This site on an AlpA family transcriptional regulator from Burkholderiales poses a mixed chemical problem. A helical stretch rich in arginine and lysine, with a glutamate among them, lies near a loop bearing leucine and threonine. A binder must accommodate charged groups that are costly to strip of water alongside a small nonpolar surface.

Target sequence: MKNTTAAPVVSPSIDTAPPPTLPAIGLSTWAQIDPFLPIGRETWRKLVRAGKAPQPIRLSLTCVAYRNEEVHKYLADPLGYRA

Starting design, a helical minibinder of 94 residues: NNNNSEELEEELMDILFDIVEIVMDLAEKGYISRRLSDRIKRYAFKIQRRPRREYKEELVRLLIRARRSGIPKGYRESIQELIDRLERVIREMQ

The predicted pose of the binder on its target:
Amino acid sequence: MKNTTAAPVVSPSIDTAPPPTLPAIGLSTWAQIDPFLPIGRETWRKLVRAGKAPQPIRLSLTCVAYRNEEVHKYLADPLGYRA
Amino acid sequence: NNNNSEELEEELMDILFDIVEIVMDLAEKGYISRRLSDRIKRYAFKIQRRPRREYKEELVRLLIRARRSGIPKGYRESIQELIDRLERVIREMQ
């Protein structure tokens, strides 16, 4: 019943699922950031290491996340971003 | 001095994080066995808790094994860089 089709389509592309948007705040993993980047994980790793990409929050040895605010800053100016 | 030792410890932690990230990626893609990936992760955890030289040396041997597992060239180059960084830290933290 209520499913939430509440808003009639504001999107003109009903037959294609849009990619998810990156949230403005909070934390995201590489898998969540990857769709918004034209570069691969190895290039990202090198940029992080050089201080030219958002620095990871290392929640544990096996769990790394990035602040969405910093990811958005990177996306706005990838060549000029500095951590 | 204290600053130099702190820099080496930070570099070691960066190396461990990078190692774990790349081997989890390789294992997820099926390029290395889960058993090899798990063993590498266990030694990274051992080093994180107590950075003993023999643990670091075993981690190097395991990374060489991963590098030889028929993985794509880009991954082989990244693993070799990690080996080189880890061997440098092993020498300098004595």

Nothing here is measured in a lab: the structures are computer predictions, and so is each effect on binding. Every variant is built on the best design so far, called the template, and compared with it. Residues belong to the binder unless identified as the target's.

## Met24Tyr

The change under evaluation is Met24Tyr, and the result is predicted to bind more loosely than the template. Met24, in helix 1, rests against target Thr62. With tyrosine, no reliable binding arrangement emerges, perhaps because a rigid ring cannot fit where flexible methionine does. Methionine stays.

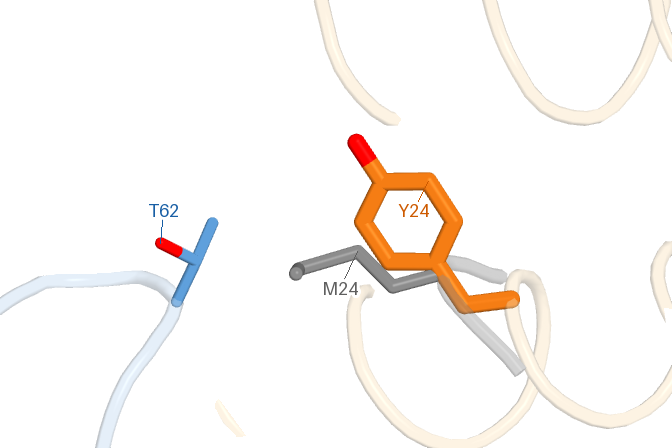
Met24Tyr beside target Thr62, with the old side chain gray, the new one orange and the target blue. In every panel, a dashed line is a polar contact in that particular model; the text counts only contacts that most of the models share.

## Asp14Gln and Phe45Glu

For Asp14Gln with Phe45Glu, the predicted binding outlook is negative. Asp14 in helix 1 forms a salt bridge with target Arg58, while Phe45 in helix 2 covers target Leu61 and Thr62. The variant cannot be placed with confidence and is dropped. Losing the charge pair or putting a carboxylate against leucine could each be responsible.

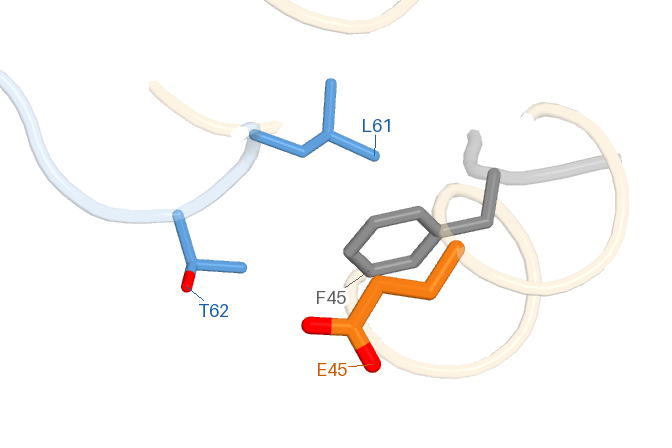
Phe45Glu with target Leu61 and Thr62.

## Phe17Gln

Modelled binding by the Phe17Gln variant trails that of the template. Phe17, in helix 1, lies against target Arg58 and Leu61, and with glutamine the binder's position becomes uncertain. An aromatic face suits both arginine's flat charged group and leucine's hydrocarbon, a role that a polar amide probably fills poorly. Phenylalanine stays.

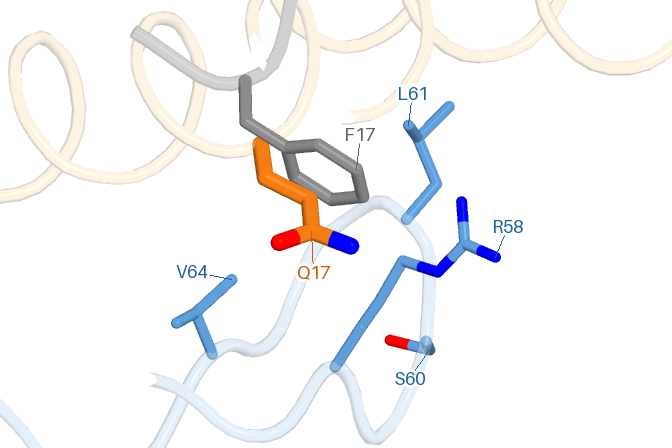
Phe17Gln among target Arg58, Ser60, Leu61 and Val64.

## Gly74Leu

What Gly74Leu does to predicted binding is improve it greatly over the template. Gly74, in helix 4, has no consistent target contact, whereas leucine reaches target Glu42 and Lys46. Ile22 also comes to rest on target Glu42, and Asp25 no longer sits close to that like charge.

Glutamate and lysine have hydrocarbon stems, and leucine plausibly gains by covering them. It may also steady the helix, since glycine is a poor helix former. This variant becomes the template.

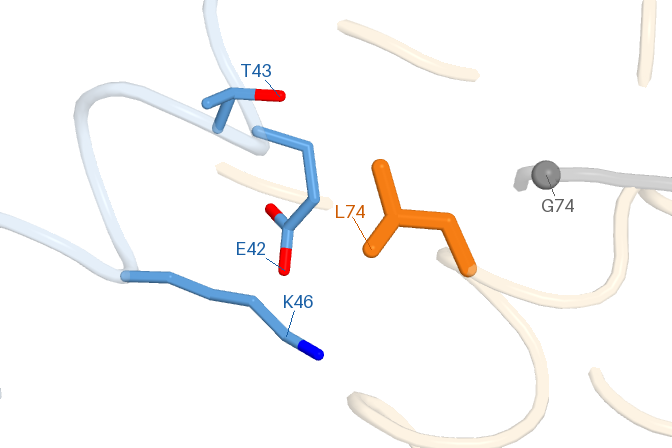
Gly74Leu with target Glu42, Thr43 and Lys46.

## Leu16Met

The computed effect of Leu16Met on binding is strongly negative. Leu16, in helix 1, only grazes target Leu61, yet the variant has no dependable placement. So faint a contact does not explain the loss, though leucine might support the binder's own packing. The change is discarded.

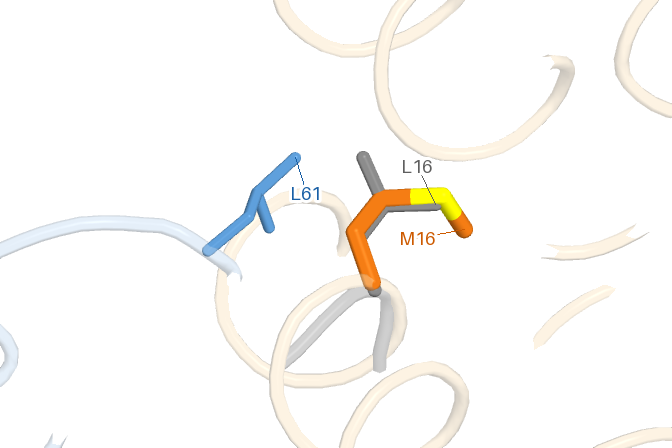
Leu16Met near target Leu61, with the variant laid onto the template's pose.

## Leu16Phe and Phe17Asp

Here Leu16Phe and Phe17Asp are evaluated together, and the variant is predicted to bind far more loosely than the template. Leu16 skims target Leu61, while Phe17 lies across target Arg58, Ser60 and Leu61. The new contacts cannot be trusted. Losing the ring at 17 is a plausible cause, but position 16 is also sensitive, so the blame cannot be divided. Neither change is kept.

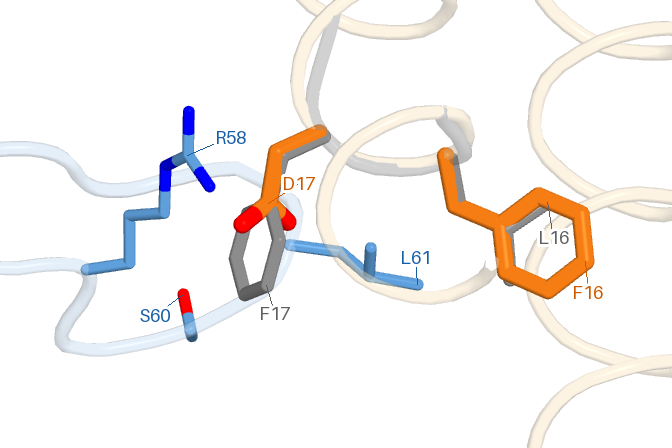
Leu16Phe and Phe17Asp overlaid on the template's pose, with target Arg58, Ser60 and Leu61.

## Ala44Leu and Arg85Pro

For Ala44Leu with Arg85Pro, the predicted binding outlook is roughly neutral. Position 44, in helix 2, just brushes target Leu61 with either side chain. In helix 4, proline gives up Arg85's contact with target Arg49, removing both packing and a close approach of positive charges.

Elsewhere, Asp18 switches its salt bridge from target Arg58 to target Arg49, Glu81 loses its bridge to the latter, and Val20 gains contact with target Leu61. These shifts may cancel. The template stands.

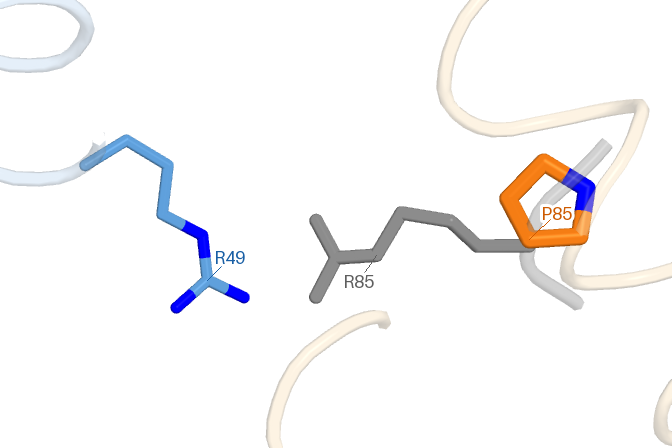
Arg85Pro with target Arg49.

## Phe17Tyr

Predicted binding by the Phe17Tyr variant resembles that of the template. Tyrosine meets the same target residues, Arg58, Ser60 and Leu61. Set beside the glutamine result, this suggests that the ring is what matters and the hydroxyl adds little. The template keeps phenylalanine.

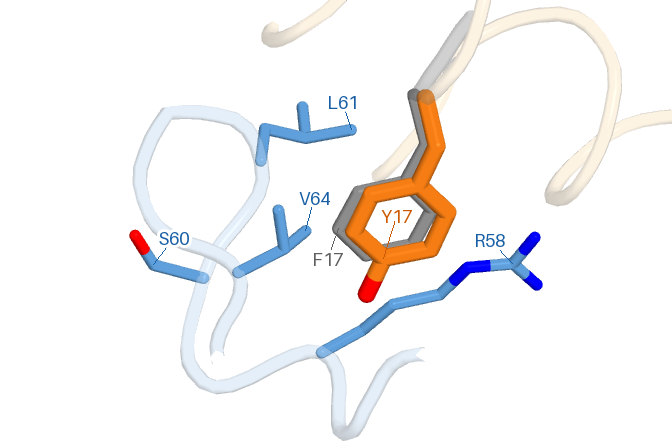
Phe17Tyr among target Arg58, Ser60, Leu61 and Val64.

## Tyr75Ser

What Tyr75Ser does to modelled binding is reduce it. Tyr75, in helix 4, leans on target Glu42, which serine scarcely reaches. Leu74 also loses contact with target Lys46, although Val20 gains one with target Leu61. The large ring probably both supplies surface and helps position its neighbor, and it is retained.

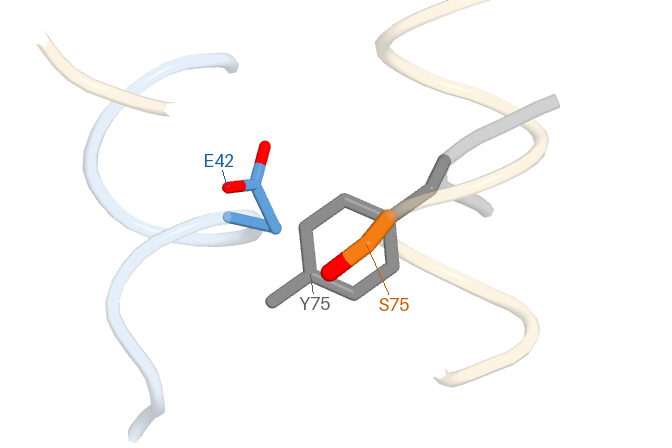
Tyr75Ser with target Glu42.

## Glu21Lys and Glu81Gln

The predicted effect of Glu21Lys with Glu81Gln on binding is strongly negative. Glu21, in helix 1, pairs with target Arg41 and lies against target Arg45, while Glu81, in helix 4, pairs with target Arg49. The variant finds no convincing fit and is dropped. A lysine between arginines is the likelier culprit, but the changes are not separated here.

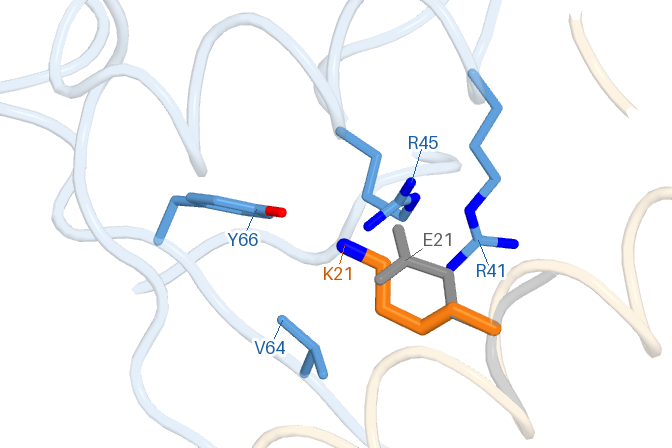
Glu21Lys overlaid on the template's pose, with target Arg41, Arg45, Val64 and Tyr66.

## Ser78Asn

The change evaluated is Ser78Asn, and it yields a much looser predicted binder than the template. Ser78, in helix 4, hydrogen bonds to target Glu42 and Arg45. Asparagine can form hydrogen bonds too, yet it leaves the complex poorly defined. The spot appears to need the short reach of a hydroxyl, and serine stays.

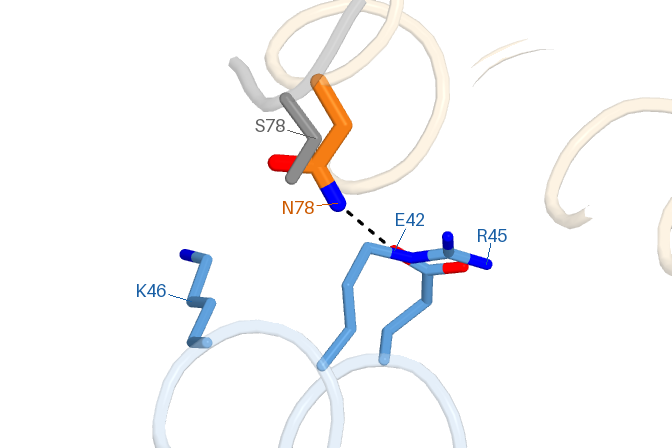
Ser78Asn with target Glu42, Arg45 and Lys46.

## Phe45Tyr

For Phe45Tyr, the computed binding outlook is about neutral. Either ring extends from helix 2 to cover target Leu61 and Thr62. The loop seems to accept an added hydroxyl as long as the aromatic surface remains. The template is unchanged.

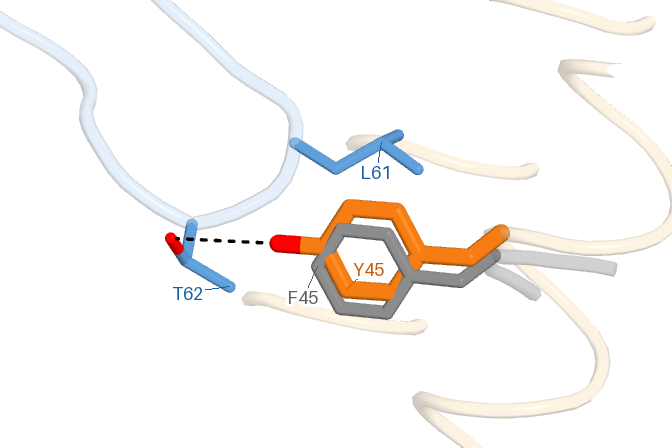
Phe45Tyr with target Leu61 and Thr62.

## Glu21Ser

Predicted binding by the Glu21Ser variant falls far behind that of the template. Serine lacks the charge and length with which Glu21 engages target Arg41 and Arg45, and no clear docking emerges. Because this change adds no positive charge, it suggests that losing the glutamate is costly in itself. Glu21 stays.

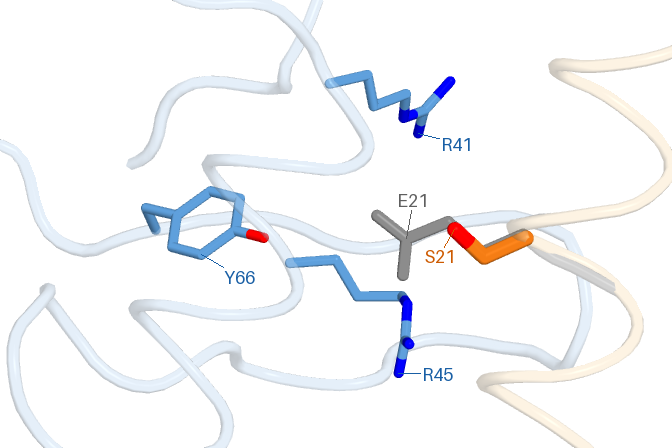
Glu21Ser overlaid on the template's pose, with target Arg41, Arg45 and Tyr66.

## Phe17Asp and Val20Trp

Together, Phe17Asp and Val20Trp sharply reduce predicted binding relative to the template. Helix 1 loses the ring that meets target Arg58, Ser60 and Leu61, and the compact valine against target Thr62 becomes much bulkier. The resulting orientation is unreliable. Lost packing, crowding or both could be at work, and neither change is kept.

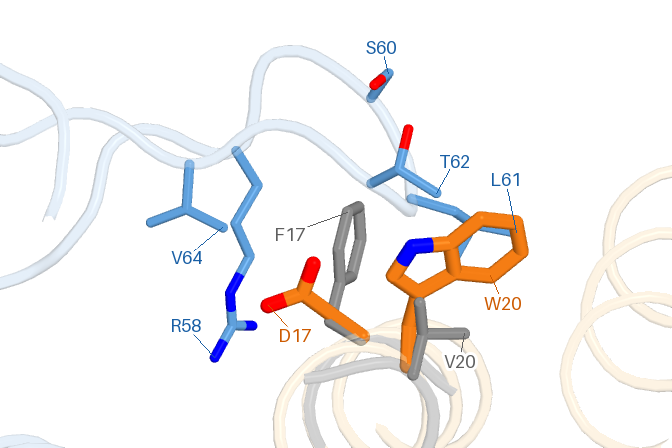
Phe17Asp and Val20Trp overlaid on the template's pose, with target Arg58, Ser60, Leu61, Thr62 and Val64.

## Asn4Phe and Glu54Arg

The computed effect of Asn4Phe with Glu54Arg on binding is positive. Neither position 4 in helix 1 nor position 54 in helix 3 touches the target consistently, before or after. The only contact difference is that Asp18 loses its salt bridge to target Arg58, so the contacts do not explain the gain. Neither change can take sole credit, and both enter the template.

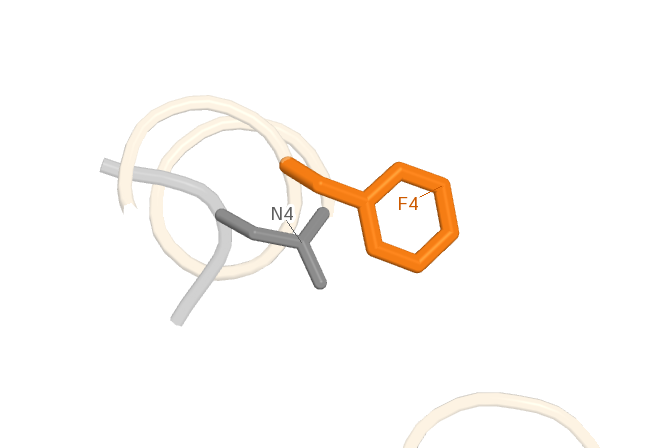
Asn4Phe, with no target residue close enough to be drawn.

## Ala44Phe and Ser78Asp

The pair under evaluation is Ala44Phe and Ser78Asp, and the variant is expected to bind far more loosely than the template. Ala44 hardly meets target Leu61, while Ser78 hydrogen bonds to target Glu42. The variant has no trustworthy placement and is set aside. Aspartate may repel that glutamate or, like asparagine, simply fit badly, though crowding by Phe44 cannot be excluded.

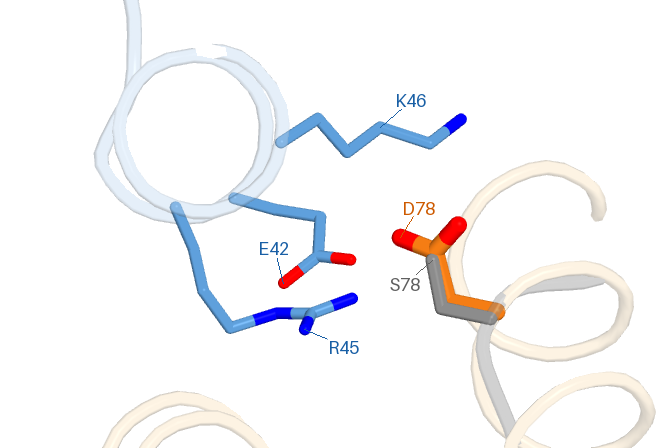
Ser78Asp overlaid on the template's pose, with target Glu42, Arg45 and Lys46.

## What this target wants

The best design carries Gly74Leu, Asn4Phe and Glu54Arg. It has a confidently modelled interface and is predicted to bind far better than the starting design.

Final sequence: NNNFSEELEEELMDILFDIVEIVMDLAEKGYISRRLSDRIKRYAFKIQRRPRRRYKEELVRLLIRARRSGIPKLYRESIQELIDRLERVIREMQ

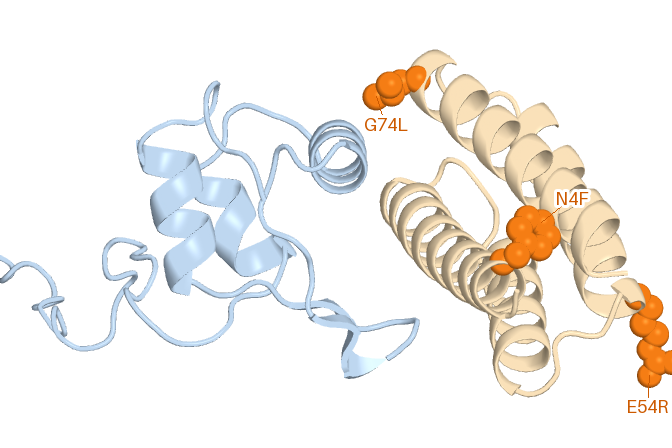
The final complex, with the target pale blue, the binder pale orange and the side chains that differ from the start as orange spheres.

Along the target's charged helix, the predictions favor glutamate at binder position 21, facing target Arg41 and Arg45, and a small hydroxyl at 78, bonding to target Glu42. They also favor packing against the charged side chains, with leucine at 74 and a large ring at 75. Asp18 and Glu81 add salt bridges to target Arg45 and Arg49 respectively, though neither is tested alone.

Around the target's Arg58 to Thr62 stretch, they favor phenylalanine or tyrosine at 17 and 45, methionine over tyrosine at 24, and leucine at 16. Asp14 and Val20 also make contact here, but are changed only in pairs. Away from the interface, Phe4 and Arg54 are favored together for reasons that remain unclear.

The predictions argue against replacing the interface rings with smaller polar groups, removing the acid at 21, or enlarging Ser78. Even changes that look conservative, such as Leu16Met and Ser78Asn, can carry a large predicted cost.